Interviewer: The target is a DUF3892 domain-containing protein from a Betaproteobacteria bacterium.

Target sequence: MSARRIKAVRTRRLKGNEEVTHLGEGPGSGYRWLSVREVIRAIEAGERFYIEAGSESLLLSVQKASDGRKSLAVGFEPSAELLLTLPRDPG

Starting antibody Fv, numbered sequentially along each chain: VH: EVQLVESGGGLVQPGGSLRLSCAASGFTKGVSFFHWVRQSPGKGLEWVARILLLTGSTRYADSVKGRFTISADTSKNTAYLQMNSLRAEDTAIYYCSRVDLSFLYIRGYWGQGTLVTVSS VL: DIQMTQSPILLSASVGDRVTITCRASQDIIIFLAWYQQRTNGSPRLLIYSASTLYSGVPSRFSGSRSGTDFTLTISSLQPEDEADYYCQQRNSYPLTFGAGTKVEIK

Predicted complex (target, then binder):
């Protein structure tokens, strides 16, 4: 199966916490950057995304709360912490 | 196939210190979390602390912040819990638990536990 | 902190019975709920993660389900070796809180 590797993230600071806003296949403007919402929609449309962390490829998935709110999960972990192991877009 | 063995428990007076170890045997790979969880008759199971091996990032329960420190030595495949300023309410069996992430699933492991008794 | 309200505290049943244990989360935890078994003098053992995913090596008579913030562990046909304490744990946000436990006894 083909899957798209996410290699970098863009973040913002919210209430003292770093939050992922965009996922990119590489740093800089030469790569496609997708918002979290766009990645969620792409996964729901059948595309697969993963990151590399340590010695593992970890699949991204969409989780839905009981109120309908959607978020990304990585490797069965609900937090964005593992996405934060990726390089930041230097800008 | 990972086995976890805790050690370092014992009897200690209030205000004392202990250092617990959790040695993992077998081959371990990937993205791993070590957790300490304690169990007492009055409080049941209580999550205590966690370290993400990849980054060294730690989290603690409020009841132990400032007194306990979780750490790991990846070369020895071992996690530690340094417990200072111990109180009677810290009396419990302390379990080490490890979660390893994989592409399609997780692996979860628990040790046998080590007893910590804090008593005058 | 997210409170996990587990019921019943004690459940007495016969071999072959269908057994249901519930946990309610005080806040939305999505699917990040684990179930553990602990036999007398034993360590906890993972049964179910992500609310309904059966852990490798766990018998298929165990299953988990979710309805909103209510989570259910079901043993479809109780066996003698299932006599144990059962705990839920939310893994959505720190601290990773447990339910108070359910003791399952064989009549």
């Amino acid at each position: 199966m083909s899957a798209r590797r996410i290699k970098a993230v863009r973040t913002r600071r919210l209430k003292g916490n770093e939050e992922v806003t965009h996922l990119g296949e590489g740093p800089g403007s030469g790569y496609r950057w997708l918002s979290v919402r766009e990645v969620i929609r792409a996964i729901e449309a059948g595309e697969r995304f993963y990151i590399e962390a340590g010695s593992e490829s970890l699949l991204l998935s969409v989780q839905k709360a009981s109120d309908g709110r959607k978020s990304l999960a990585v490797g069965f972990e609900p937090s964005a912490e593992l996405l934060l192991t990726l390089p930041r877009d230097p800008g | 196939e990972v086995q976890l063995v805790e050690s370092g428990g014992g009897l200690v007076q209030p205000g004392g210190s202990l250092r617990l170890s959790c040695a993992a045997s077998g081959f371990t790979k990937g993205v791993s979390f070590f957790h300490w969880v304690r169990q007492s008759p009055g409080k049941g199971l209580e999550w205590v602390a966690r370290i993400l091996l990849l980054t060294g990032s730690t989290r603690y329960a409020d009841s132990v912040k400032g007194r306990f420190t979780i750490s790991a030595d990846t070369s020895k495949n071992t996690a530690y819990l340094q417990m200072n300023s111990l109180r009677a309410e810290d009396t419990a069996i302390y379990y080490c638990s490890r979660v390893d992430l994989s592409f399609l699933y997780i692996r979860g492991y628990w040790g046998q536990g080590t007893l910590v008794t804090v008593s005058s | 902190d997210i409170q996990m309200t587990q019921s019943p505290i004690l459940l007495s049943a016969s071999v072959g019975d269908r057994v249901t244990i519930t946990c309610r989360a005080s806040q939305d935890i999505i699917i990040f709920l684990a179930w553990y078994q602990q036999r007398t003098n034993g360590s906890p053992r993972l049964l179910i993660y992500s609310a309904s995913t059966l852990y490798s090596g766990v018998p298929s008579r165990f299953s988990g389900s979710r309805s909103g913030t209510d989570f259910t562990l079901t043993i479809s046909s109780l066996q003698p070796e299932d006599e144990a304490d059962y705990y839920c744990q939310q893994r959505n946000s720190y601290p990773l809180t447990f339910g108070a436990g359910t003791k399952v006894e064989i009549k």

Designer: All structures and outcomes here are model predictions, untested by experiment.

Interviewer: Heavy-chain L52 in CDR-H2 touches target E81, and light-chain I30 in CDR-L1 touches target Q63, K64 and A65. What would you expect from L to K at position 52 with I to Y at position 30?

Designer: Expect much weaker binding. The mutant has no reliable placement on the target, so contacts cannot explain why.

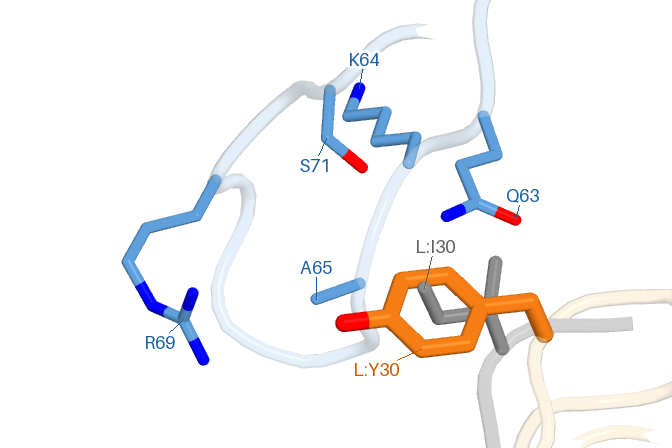
Light-chain I30Y beside target Q63, K64 and A65, with old side chains gray, new ones orange and target residues blue. Each close-up shows one of several predicted models, with close polar atoms joined by dashes; the description keeps to bonds found in a majority of the models.

Interviewer: Heavy-chain L54 in CDR-H2 rests against target A53 and T85. Is L to Q at position 54, with light-chain I to H at position 30, predicted to bind weaker or stronger?

Designer: Weaker, most likely. Neither newcomer holds a contact, and light-chain D28 loses target A65 and S66. Polar replacements may give up useful packing.

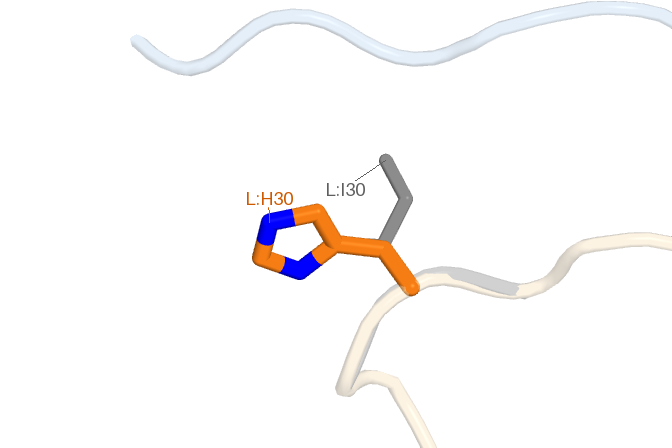
Light-chain I30H, with no target residue near enough to draw.

Interviewer: Heavy-chain V31 in CDR-H1 meets target A53 and L58, while light-chain I31 meets target Q63. Is heavy-chain V to I at position 31 favourable with light-chain I to L at position 31?

Designer: Unfavourable, by prediction. Even these conservative edits leave the pose uncertain.

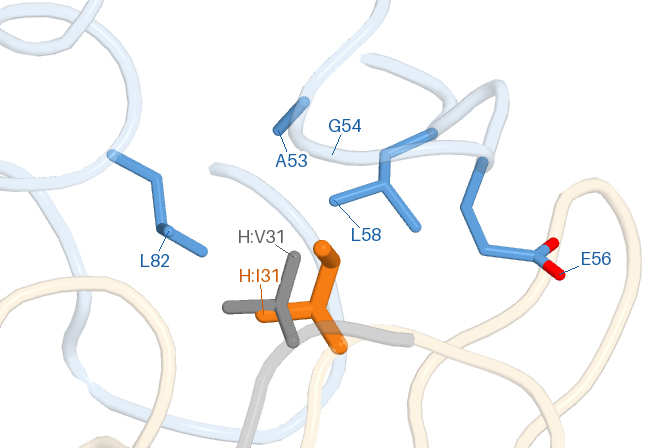
Heavy-chain V31I among target A53, G54, E56, L58 and L82.

Interviewer: Heavy-chain F103 in CDR-H3 lies on target S57 and L59. Does F to E at position 103, with heavy-chain L to V at position 54, weaken or strengthen the modelled association?

Designer: Neither, in the model. Both only graze the target, but new contacts, including heavy-chain F33 with target L82, may compensate. The starting design stays.

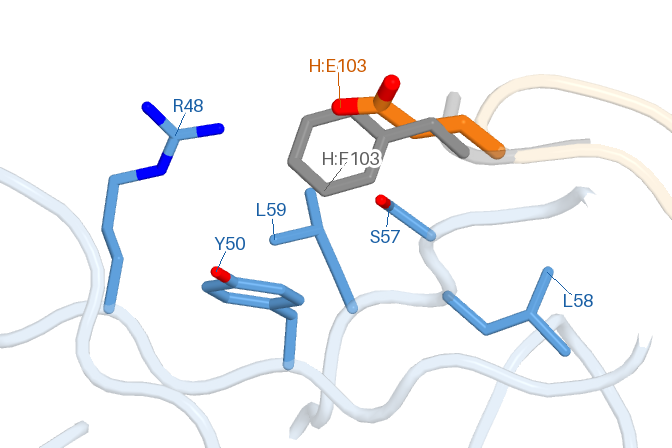
Heavy-chain F103E near target R48, Y50, S57 and L59.

Interviewer: Heavy-chain L101, also in CDR-H3, touches target L58 and E77. Is L to F at position 101, with heavy-chain F to M at position 103, expected to be stickier?

Designer: No, likely unchanged, so neither is kept. F101 reaches target L82 and M103 retains target S57, apparently trading one hydrophobic fit for another.

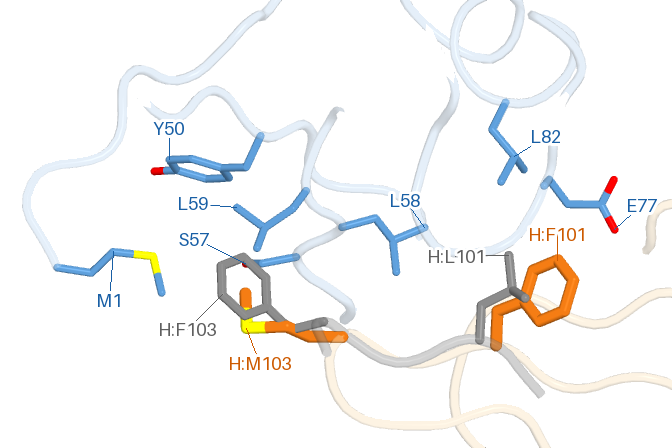
Heavy-chain L101F and F103M near target S57, L59 and L82.

Interviewer: Heavy-chain F33 in CDR-H1 leans on target E77. Does F to Y at position 33, with heavy-chain V to R at position 31, give better computed affinity?

Designer: No, far poorer predicted affinity, with no dependable pose. Arginine may be too large for valine's nonpolar site, though neither edit is isolated.

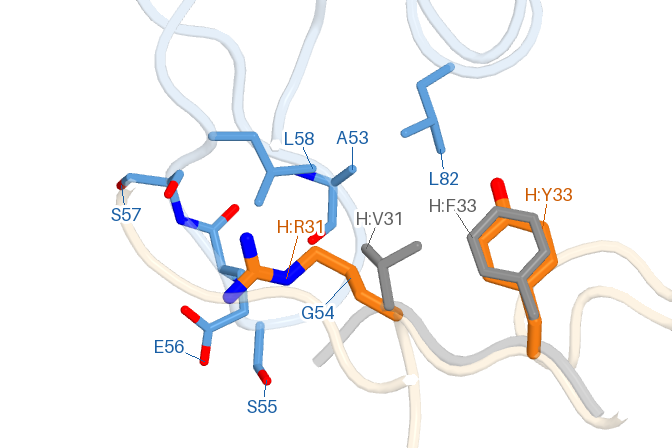
Heavy-chain V31R and F33Y, overlaid on the earlier pose, near target A53, E56 and L58.

Interviewer: Light-chain F32 in CDR-L1 contacts target Q63 and P78, and heavy-chain L104 brushes target F76. What about light-chain F to Y at position 32, with heavy-chain F to L at position 103 and L to P at position 104?

Designer: Expect weaker binding. L103 keeps target L59, but P104 and Y32 hold nothing steadily. Proline may distort CDR-H3.

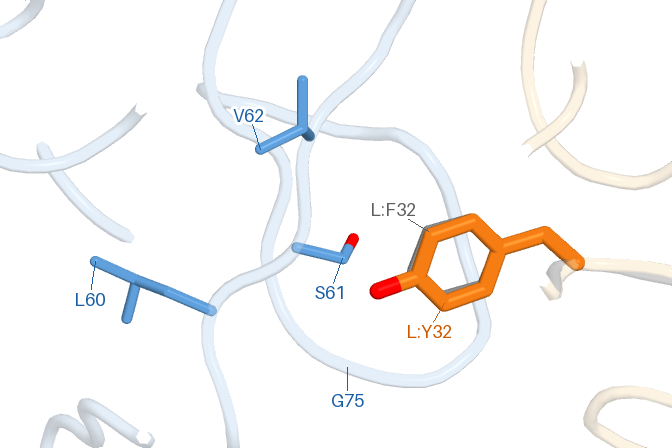
Light-chain F32Y near target S61, V62 and G75.

Interviewer: Heavy-chain Y105 skims target F76. Is Y to D at position 105, with heavy-chain L to F at position 101, predicted to bind weaker or stronger?

Designer: Weaker, most likely. F101 reaches target F76, E77 and L82, but D105 finds no partner. Aspartate may suit this partly hydrophobic, acidic patch poorly.

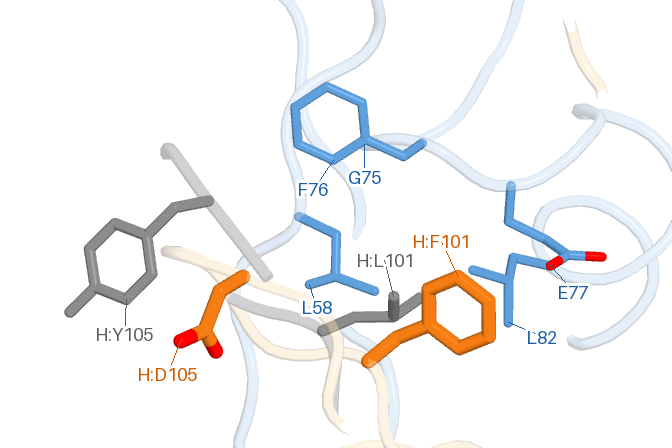
Heavy-chain L101F and Y105D near target F76, E77 and L82.

Interviewer: Is heavy-chain L to F at position 101 favourable with light-chain I to F at position 31, the residue touching target Q63?

Designer: Predicted unfavourable, with no trustworthy pose to explain it. No mutant carrying F101 has improved on the start.

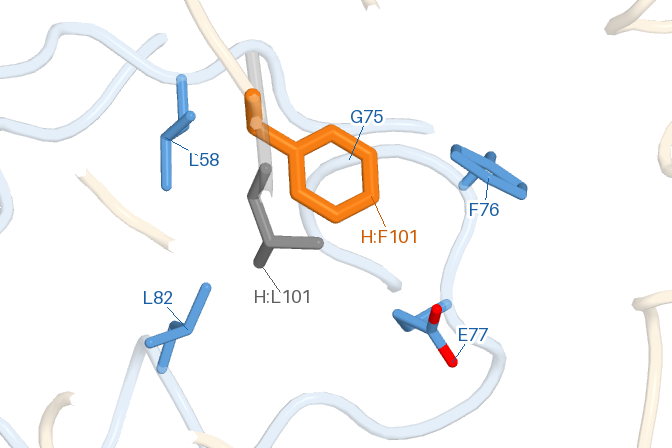
Heavy-chain L101F near target L58, F76, E77 and L82.

Interviewer: Heavy-chain G30 grazes target S55 and E56. Does G to H at position 30, with heavy-chain V to M at position 31, weaken or strengthen the modelled association?

Designer: The prediction is that it weakens it greatly. The pose is unresolved; perhaps CDR-H1 lacks room for bigger residues here.

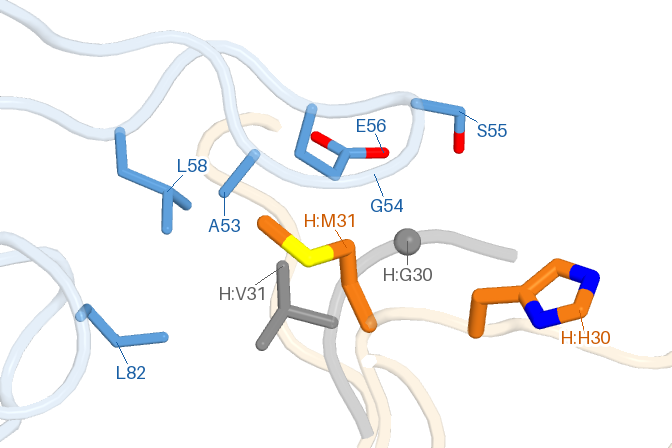
Heavy-chain G30H and V31M, overlaid on the earlier pose, near target S55, E56 and L58.

Interviewer: Take heavy-chain F to Y at position 33, against target E77, and light-chain F to R at position 32, against target Q63 and P78. Is that expected to be stickier?

Designer: Yes, likely stickier, and it becomes the running best. Y33 still rests on target E77, while R32 retains target Q63 and hydrogen-bonds to target S61. Light-chain D28 loses its hold, but heavy-chain H35 bonds to target E77. Arginine's long, polar side chain plausibly suits that strand. Y33 being tolerated also points to R31 in their earlier pairing.

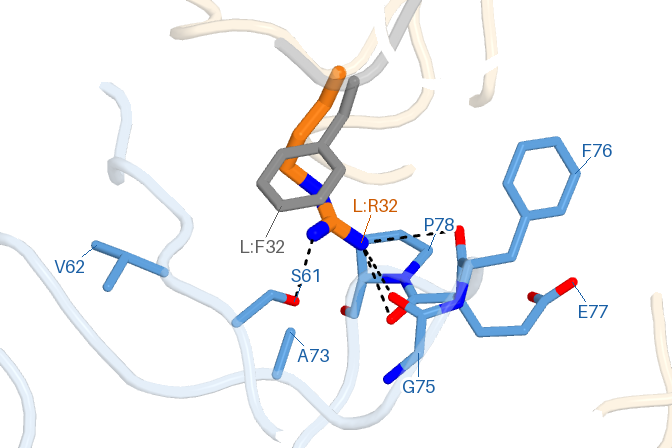
Light-chain F32R near target S61, V62 and P78.

Interviewer: Heavy-chain Y33 and H35 now both engage target E77. Do Y to K at position 33 and H to K at position 35 give better computed affinity?

Designer: No, about equal predicted affinity, so the running best stands. K33 forms a salt bridge with target E77 and bonds to the target F76 backbone, but K35 has no steady partner. Light-chain R91 loses its bridge to E77, so the gains may cancel.

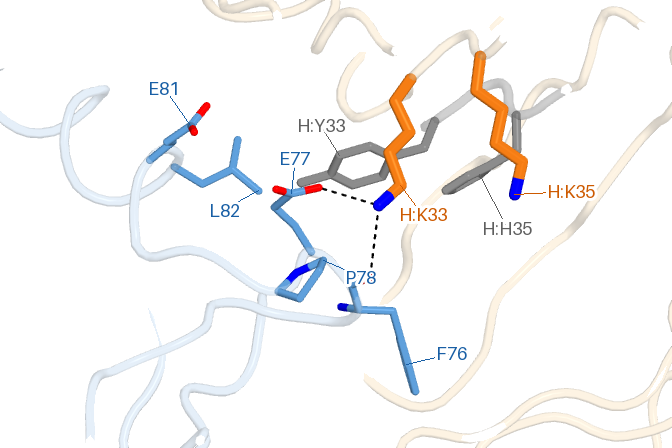
Heavy-chain Y33K and H35K near target F76, E77 and E81.

Interviewer: Heavy-chain F103 now touches target Y50, S57 and L59, heavy-chain I106 touches target F76, and light-chain L96 in CDR-L3 touches target P78. What would you expect from F to Y at position 103, I to V at position 106 and L to G at position 96?

Designer: Expect weaker binding. Y103 and V106 preserve their contacts, but G96 loses target P78. Removing that side chain probably leaves a gap.

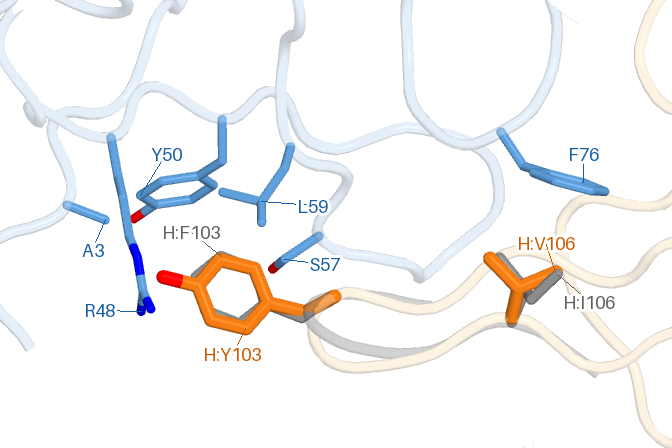
Heavy-chain F103Y and I106V near target Y50, S57, L59 and F76.

Interviewer: Heavy-chain T55 in CDR-H2 brushes target E81 and T85, and light-chain I30 lies along target V62 to K64. Is T to I at position 55, with I to Q at position 30, predicted to bind weaker or stronger?

Designer: Stronger, most likely, and both join the running best. I55 presses against target E81, and Q30 hydrogen-bonds to the backbone of target V62 and K64. A flexible amide may fit this strand better than tyrosine or histidine rings, though the edits share the credit.

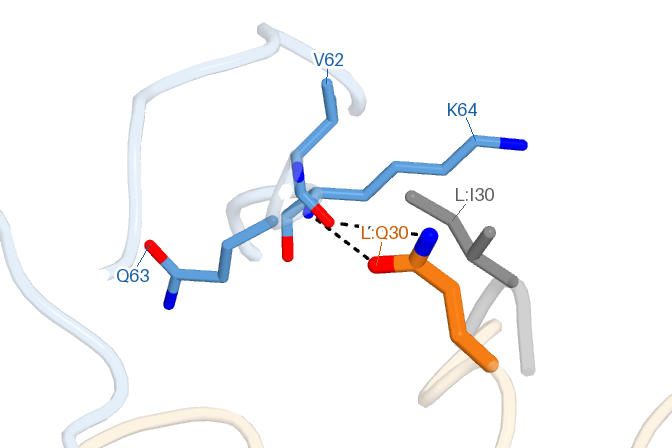
Light-chain I30Q beside target V62, Q63 and K64.

Interviewer: Heavy-chain L52 now touches target L82, heavy-chain G108 in CDR-H3 touches nothing steadily, and light-chain N92 in CDR-L3 bonds to target Q63 and K64. Are L to S at position 52, G to N at position 108 and N to H at position 92 favourable?

Designer: Yes, predicted favourable, and all enter the running best. H92 keeps those bonds and adds packing against target Q63. S52 merely grazes target E81, and N108 stays clear. The smaller serine may make room for heavy-chain Y33, which now bonds to E81 instead of E77.

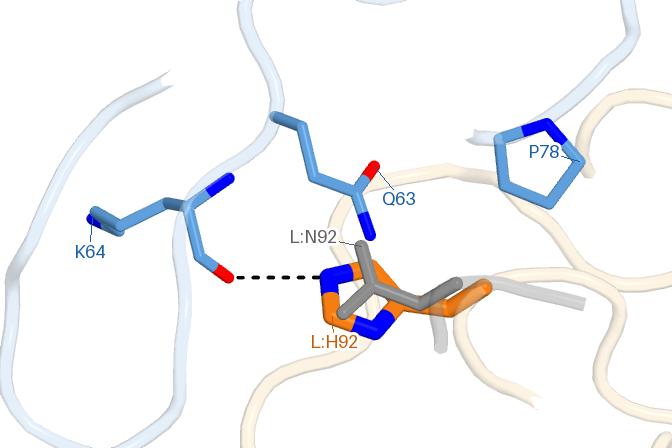
Light-chain N92H near target Q63, K64 and P78.

Interviewer: In the heavy chain, V31 nestles among target A53, G54, E56, L58 and L82, R50 in CDR-H2 bridges target E77 and E81, and L104 skims target R48, L59 and F76. Do V to L at position 31, R to Y at position 50 and L to W at position 104 weaken or strengthen the modelled association?

Designer: They weaken it sharply in the model, leaving no credible pose. Tyrosine cannot replace those salt bridges, and leucine may crowd valine's site.

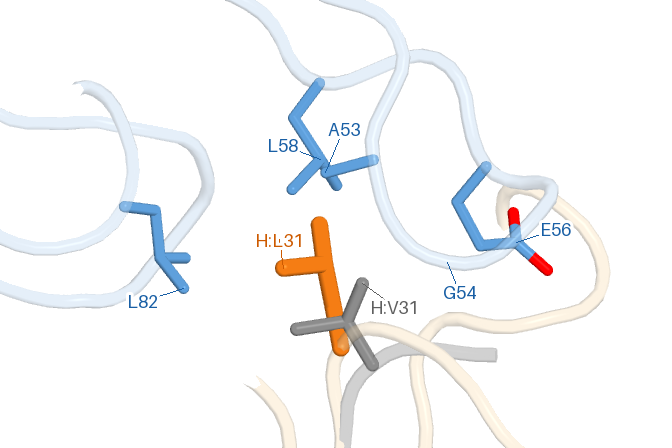
Heavy-chain V31L, overlaid on the earlier pose, near target A53, L58 and L82.

Interviewer: Light-chain H92 holds target Q63 and K64, while light-chain Y94 bonds to target E77 and rests on P78. Is H to Y at position 92, with Y to V at position 94, expected to be stickier?

Designer: No, likely far less sticky. Y92 keeps most of its contacts, but V94 holds none, and heavy-chain Y33 loses its bond to target E81. Losing Y94's ring and hydroxyl is the likelier cause.

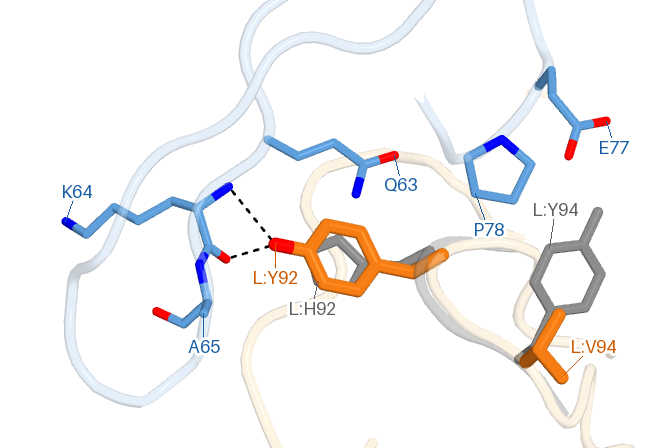
Light-chain H92Y and Y94V near target Q63, K64, E77 and P78.

Interviewer: Which design is best overall?

Designer: The one with heavy-chain Y33, S52, I55 and N108 and light-chain Q30, R32 and H92. It has a confidently modelled interface and is predicted to bind far better than the start.

Its sequence: VH: EVQLVESGGGLVQPGGSLRLSCAASGFTKGVSYFHWVRQSPGKGLEWVARISLLIGSTRYADSVKGRFTISADTSKNTAYLQMNSLRAEDTAIYYCSRVDLSFLYIRNYWGQGTLVTVSS VL: DIQMTQSPILLSASVGDRVTITCRASQDIQIRLAWYQQRTNGSPRLLIYSASTLYSGVPSRFSGSRSGTDFTLTISSLQPEDEADYYCQQRHSYPLTFGAGTKVEIK

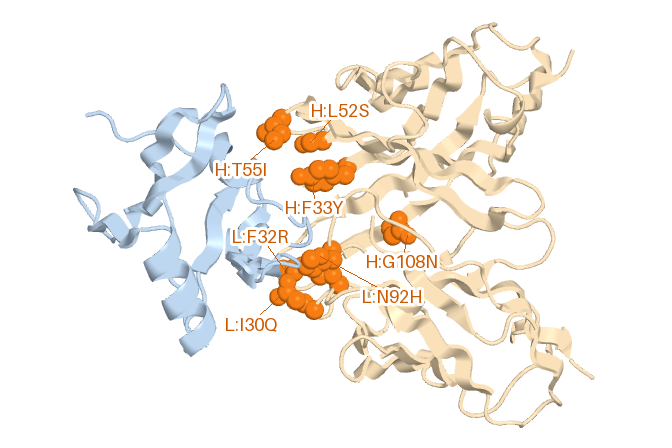
The whole final complex, target pale blue and binder pale orange, with changed side chains as orange spheres.

Interviewer: What does this target want from a binder?

Designer: The predictions favour positive charge and hydroxyls around target E77 and E81, supplied by heavy-chain R50, Y33 and S57 and light-chain Y94. Along target S61 to K64, they favour hydrogen-bonding side chains: light-chain Q30, R32 and H92. Nonpolar packing comes from heavy-chain V31 by target A53 and L58, heavy-chain L54 by target T85, heavy-chain F103 by target Y50 and L59, and heavy-chain I106 and light-chain Y49 by target F76.

They argue against enlarging heavy-chain V31, putting rings at light-chain position 30, or stripping heavy-chain R50 or light-chain Y94 and L96. Every mutant combines edits, so these single-position lessons remain inferences.